Fitting a minibinder to a DUF961 protein

How can a small helical protein cover a surface where valines and a tyrosine lie beside charged side chains and polar loops? Burying the greasy groups tends to strip water from their polar neighbors, which then need new partners. That was the problem posed by this site on a DUF961 domain-containing protein from Eubacteriales. All structures and binding effects described here were inferred by computation, not measured.

The target sequence was: MKGLGQFRQFDWAGFSAGKAYQVVGVSDWLDRDTGKRLGKRVDVVITSDNTQYEHRNGEQFTNLYERLTFKIEGSAAVDVAIGDTVIPVDAVARCYGEYSNQLSIVCKGVQIVQPQQAMPKVKG

The 63-residue binder began as: SFEKRLDKKIKELKKSVDPGAAKLFEKRLKRAESEKEMEILLKHFMKRYKNNPEEVKRILKQQ

Structure prediction before any mutation:
């Protein structure tokens, strides 16, 4: 069976579940070859990572504090500021790079949400 | 320069928190690409560290 690779999709919903993102930069998204403005880039850091990862040979890891970029196509205004906590809307991601360890994330926009609490709640 | 301010913040971090925790976080902080990224990382690290230092050490060992 041929051509299966073109239909593989990154599981963004699974990866993003349990994560929070905070904006560290906003810039124009330019086509590398032509210089044409494609949209906006929203650079974020992962400020909370409660995602369950598969582990190999007992190795554990986290992506807490890792950097991601949400790319938003088109001319729509992106009204976020550095420091905002956001989630991407309708994100589609794919792995790239020599080791498939980098993400390309394209979305329709970002939504400002409340920051995740850092302390556990205590009930009496 | 940004690199000089980054080095200064790492030195201050090592004086402010447990050396083991500082060493683990230093690896991530050195990859920051802007002053705003550095500031946000430090703010979140210090908040988590103040709330539960042992949890922070456990989380960062997994990186």
């Amino acid at each position: 069976m041929k051509g299966l690779g073109q239909f593989r999709q990154f599981d963004w919903a699974g990866f993003s579940a349990g994560k929070a993102y905070q904006v560290v930069g906003v810039s124009d998204w330019l086509d590398r070859d032509t210089g044409k403005r494609l949209g906006k880039r929203v650079d974020v850091v992962i400020t909370s990572d409660n995602t369950q990862y598969e582990h190999r040979n007992g190795e554990q890891f986290t992506n807490l504090y890792e950097r991601l970029t949400f790319k938003i196509e088109g001319s729509a205004a992106v009204d976020v500021a550095i420091g905002d906590t956001v989630i991407p809307v309708d994100a589609v991601a794919r792995c790239y790079g020599e080791y498939s360890n980098q993400l390309s994330i394209v979305c329709k926009g970002v939504q400002i949400v409340q920051p995740q609490q850092a302390m556990p709640k205590v009930k009496g | 320069s940004f690199e000089k301010r980054l080095d200064k913040k790492i030195k201050e971090l090592k004086k402010s928190v447990d050396p083991g925790a500082a060493k683990l976080f230093e690896k991530r902080l050195k990859r920051a690409e802007s002053e705003k990224e550095m500031e946000i990382l430090l703010k979140h690290f210090m908040k988590r560290y103040k709330n539960n230092p042992e949890e922070v050490k456990r989380i960062l060992k997994q990186q």

Initially, the binder's helix 2 met target Y65 and E66, helix 3 crossed the strands bearing target V24, V45 and R67, and the end of helix 4 lay along the loop around target F61. Each mutant was compared with its parent, the best design up to that point.

The first mutant, R28Q with H44K, was computed to be strongly unfavorable. Binder R28 had rested against target Y65, while H44, on helix 3, had hydrogen-bonded to target Q22 and touched T47. The mutant could not be placed reliably, so neither change could be singled out.

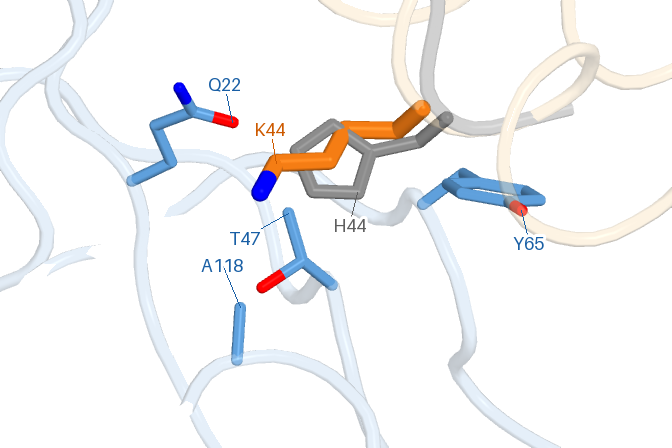
H44K near target Q22, T47 and Y65, with the old side chain gray, the new one orange and target residues blue. Each close-up shows one of several predicted models, with close polar atoms joined by dashes; the discussion ignores those that don't recur across predictions.

With E37M and Q62N, the modelled interface deteriorated. Binder E37, on helix 3, had lain against target V24 and V45 while forming a salt bridge with R67. Methionine touched the same residues but offered no charge. On helix 4, the shorter N62 lost the hydrogen bonds to target Q60 and F61. Either polar loss could have mattered.

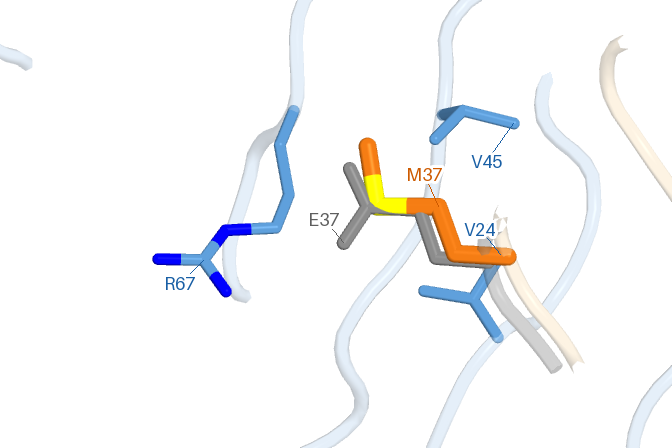
E37M beside target V24, V45 and R67.

E37D with H44I was predicted to diminish binding. Aspartate kept the salt bridge to target R67 but, being a carbon shorter, no longer reached the valines. Isoleucine touched target Q22 and V45 without histidine's hydrogen bond. The binder also shifted, separating its E33 from target R67, so the cost may have been spread across the site.

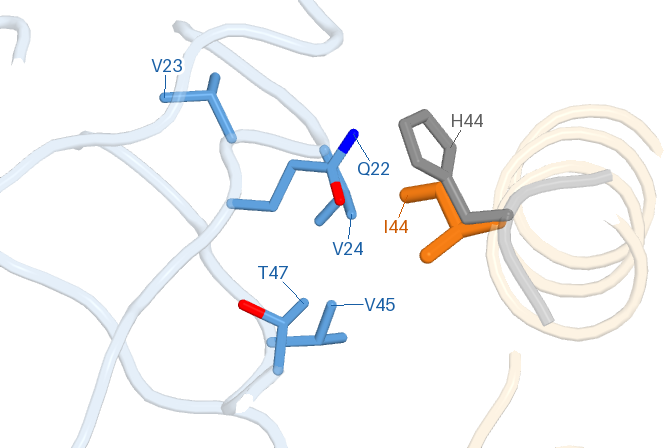
H44I near target Q22, V45 and T47, with the old binder laid onto the new pose.

N51G and Q62R left predicted binding essentially unchanged, and the parent was retained. Binder position 51 made no lasting contact in either form. R62 stayed against the target loop, exchanging hydrogen bonds with Q60 and F61 for a backbone bond with T62, apparently an even trade.

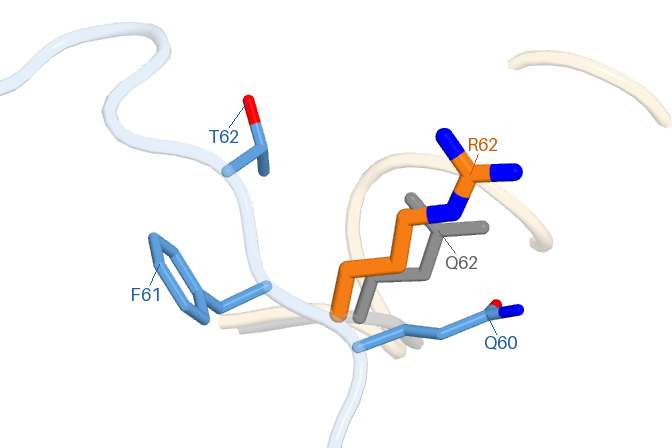
Q62R alongside target Q60, F61 and T62.

The modelled interface deteriorated sharply with F25H and E37P. Binder F25, on helix 2, had leaned on target Y65, and E37 had joined the target valines to R67. No dependable arrangement emerged. Proline removed the charge and may have distorted helix 3, while histidine offered a more polar ring than phenylalanine.

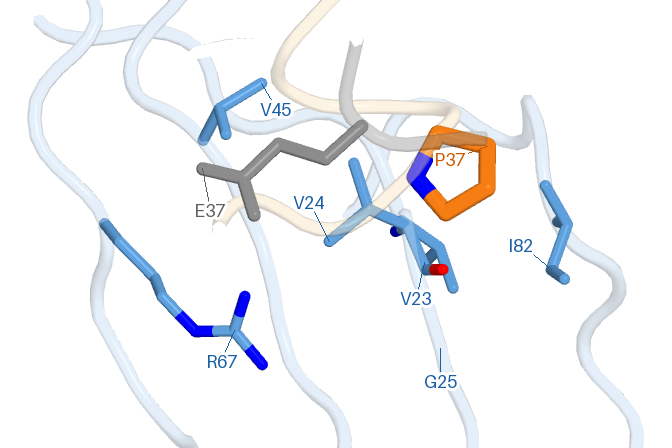
E37P near target V24, V45 and R67, with the mutant laid onto the parent's pose.

Pairing E33Y with E37R was computed to be very unfavorable. Both glutamates, one in the binder's loop and one on helix 3, had formed salt bridges with target R67. The mutant's position was uncertain, but removing both acids and bringing a positive charge toward that arginine plausibly turned attraction into repulsion.

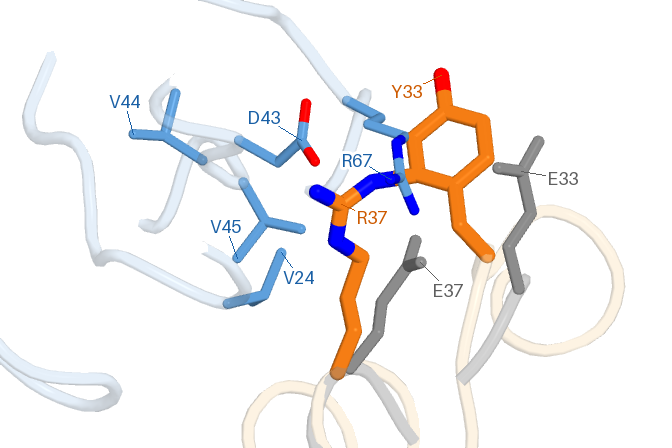
E37R and E33Y near target V24, V45 and R67, with the mutant laid onto the parent's pose.

R48I with I59A was predicted to diminish binding. Binder R48, on helix 3, had hydrogen-bonded to the backbone of target T47, which an isoleucine side chain cannot do. I59, on helix 4, had only grazed target T62 and L64. Without a trustworthy model of the complex, the cause remained open.

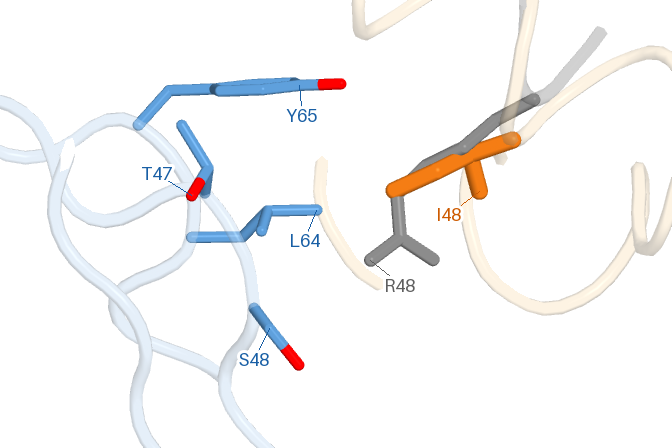
R48I near target T47, S48, L64 and Y65.

Together, R28E, L41Y, I59S and Q62W made the modelled interface deteriorate badly. Binder L41, on helix 3, had nestled against target V45 and Y65, where tyrosine may have been too bulky. R28E put an acid in the vicinity of target E66, and the other changes altered residues facing the target loop. These were only suspects, since the mutant found no convincing placement.

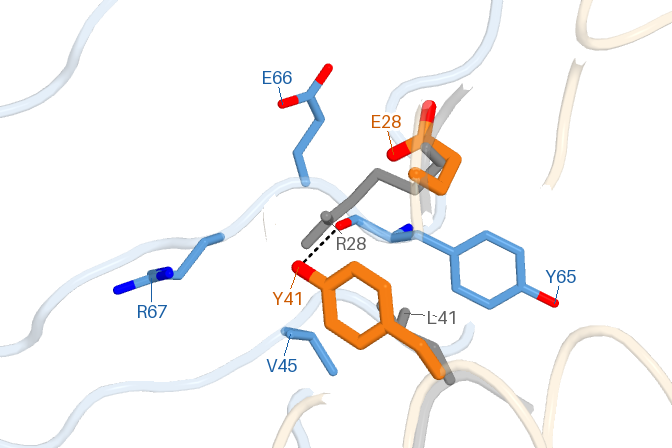
R28E and L41Y with target V45, Y65, E66 and R67.

The combination of E33Y, M38A, R48D and V56L was computed to be favorable, and it became the parent. Binder D48 hydrogen-bonded to target Y65 in place of the old bond to T47. L56, on helix 4, reached that tyrosine where valine had made no steady contact. Binder F45 and I59 also closed against it, as F25 and R28 gave up their packing. Y33 lay against target R67 without a salt bridge, and position 38 stayed out of the interface.

The new surroundings of target Y65 offered a likely explanation, though no change was isolated. Because E33Y was tolerated here, E37R seemed the likelier culprit in their earlier pairing.

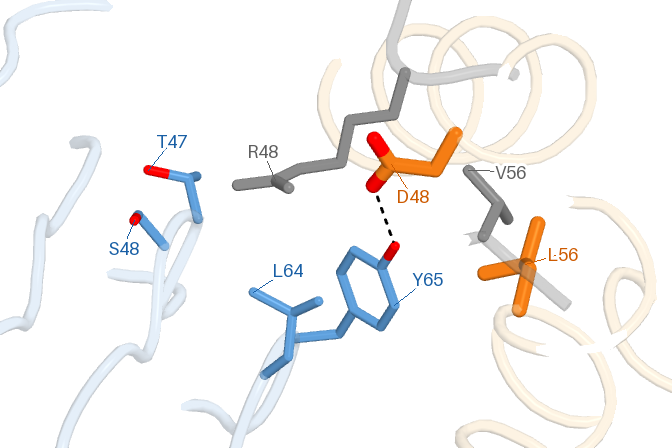
R48D and V56L near target T47, L64 and Y65.

F45S with R58A was predicted to diminish binding greatly. On helix 3, serine still touched target Y65, and on helix 4, alanine lost only a glancing contact with target Q60. The contacts alone did not explain so large an effect. Phenylalanine may have buried the tyrosine more fully or supported the binder's fold.

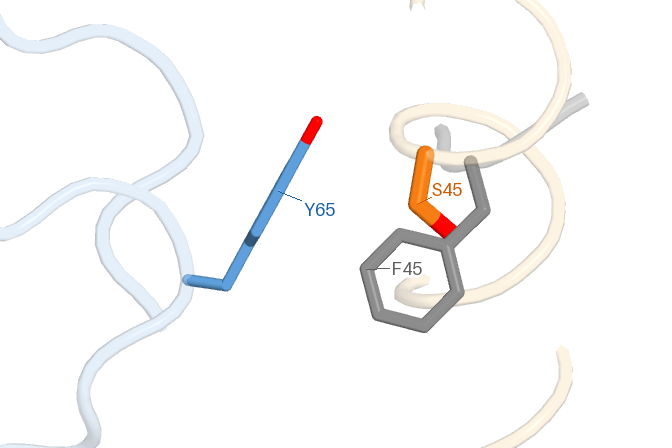
F45S next to target Y65.

For R28M, R31E, E37S and L56Q, the computed effect was severely unfavorable. In the parent, R28 had hydrogen-bonded to the backbone of target Y65, L56 had touched that residue, and R31 and E37 had paired with target E66 and R67, respectively. The mutant had no well-defined position, perhaps because both charge pairs were removed along with a nonpolar contact.

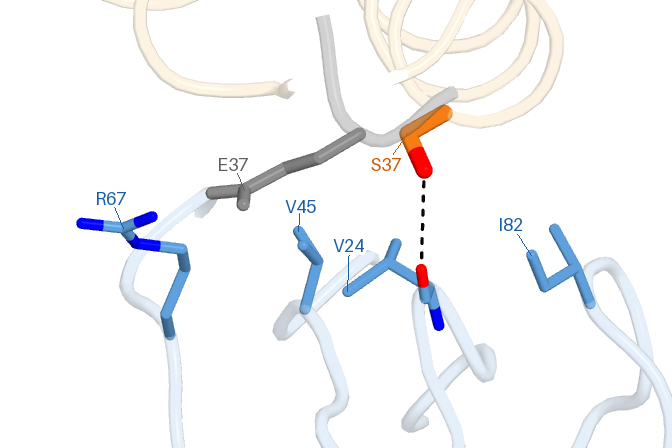
E37S near target V24, V45, R67 and I82.

The modelled interface deteriorated steeply with R28K and L56R. Lysine traded the bond to the target Y65 backbone for packing there and a salt bridge with E66. R56 made no persistent contact, and binder L60 also left target Y65. Like the glutamine tried before it, arginine was probably too polar for leucine's place, although neither was tested alone.

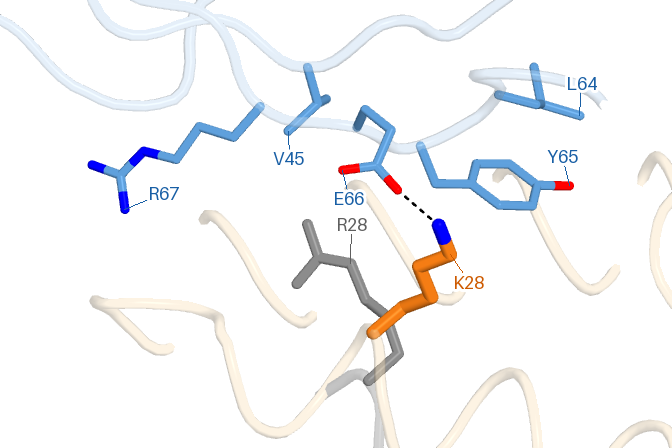
R28K beside target Y65, E66 and R67.

I59W with Q63R was predicted to boost binding, and both were carried forward. Isoleucine had touched target T62, L64 and Y65, whereas the broad tryptophan ring lay against Q60 and T62. At the binder's tip, R63 kept glutamine's hydrogen bond to the target L64 backbone, added one to the T62 backbone, and formed a salt bridge with E66. Arginine's reach and charge seemed well suited here, though tryptophan may have shared the credit.

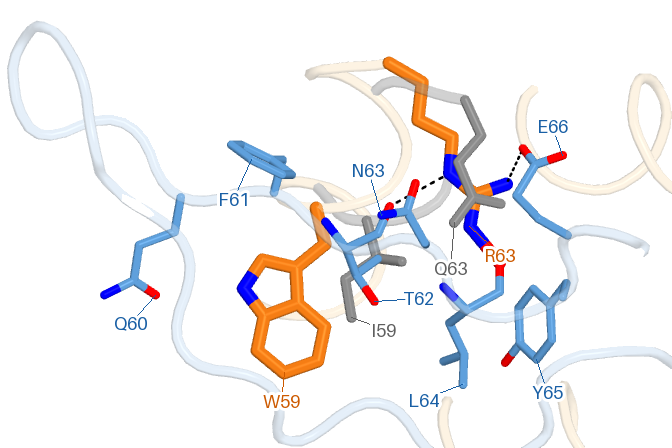
Q63R and I59W near target Q60, T62, L64 and E66, with the old binder laid onto the new pose.

The mutant carrying E37Q and Q62V was computed to be highly unfavorable. Glutamine preserved the contacts with target V24 and V45 but lost the salt bridge to R67, again suggesting that the charge mattered. Valine touched target Q60 and F61 instead of E59 and F61, and neighboring binder R63 lost its bonds to the target backbone, another possible cost.

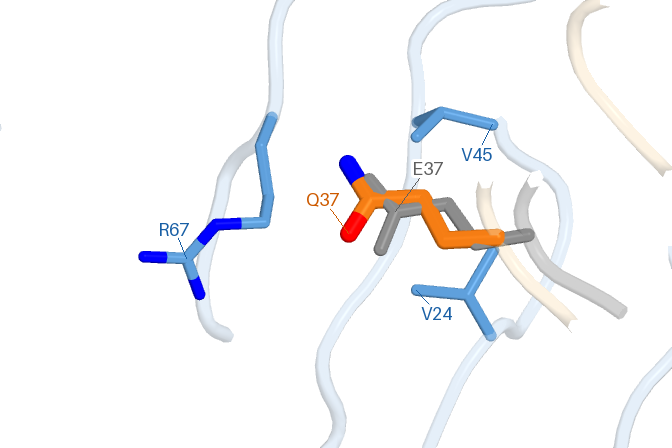
E37Q beside target V24, V45 and R67.

With K36I and E55T, the modelled interface improved, giving a new parent. On helix 3, isoleucine replaced lysine against target I82, plausibly a better nonpolar match. On helix 4, T55 just brushed target V122, where glutamate had made no stable contact. Binder L56 and W59 also gained contact with target M119, and W59 with target F61, so the benefit may have been partly indirect.

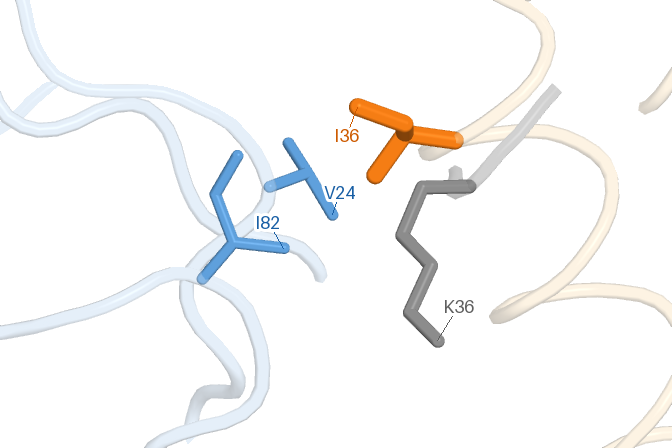
K36I with target V24 and I82.

F45W with R63E was predicted to diminish binding drastically. Tryptophan still lay against target Y65, though binder L41 lost contact with target V45. Glutamate gave up arginine's bonds to the target backbone and its salt bridge, scarcely reaching target E66. Charge reversal seemed the simplest explanation, but crowding by the larger ring could not be excluded.

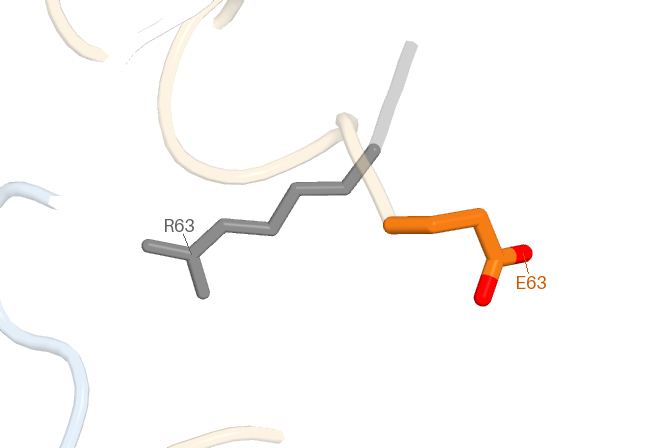
R63E, with the old binder laid onto the new pose.

The best design overall carried E33Y, K36I, M38A, R48D, E55T, V56L, I59W and Q63R. Its interface was modelled with confidence and was greatly improved over the start.

Its sequence was: SFEKRLDKKIKELKKSVDPGAAKLFEKRLKRAYSEIEAEILLKHFMKDYKNNPETLKRWLKQR

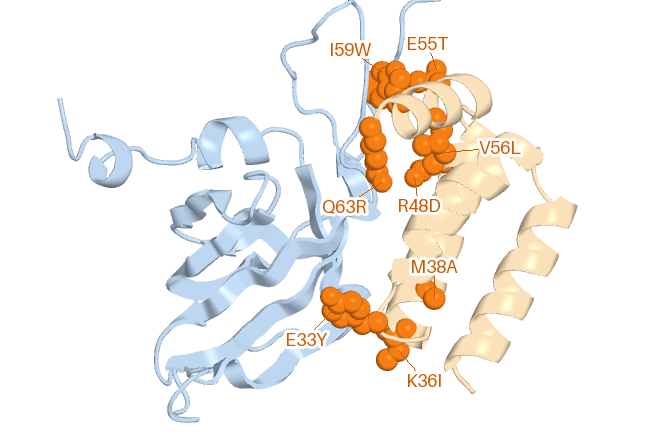
The whole final complex, with the target pale blue, the binder pale orange and side chains that differ from the start as orange spheres.

The predictions favored a binder that surrounded target Y65 with nonpolar side chains, here F25, L41, F45, L56 and L60, and offered it hydrogen bonds from R28 and D48. Along the strands, they favored glutamate at binder position 37, long enough to cover target V24 and V45 and charged to pair with R67. Nearby, binder I36 and I40 covered target I82 and V24, and binder H44 hydrogen-bonded to target Q22. The preferred design also laid the large ring of W59 across the target loops and met target E66 with positive charges from R31 and R63.

Because changes always came in groups, the warnings were inferences too. The predictions argued against shortening, neutralizing or reversing the acid at binder position 37, replacing H44, putting polar side chains at 45 or 56, and presenting an acid to target E66.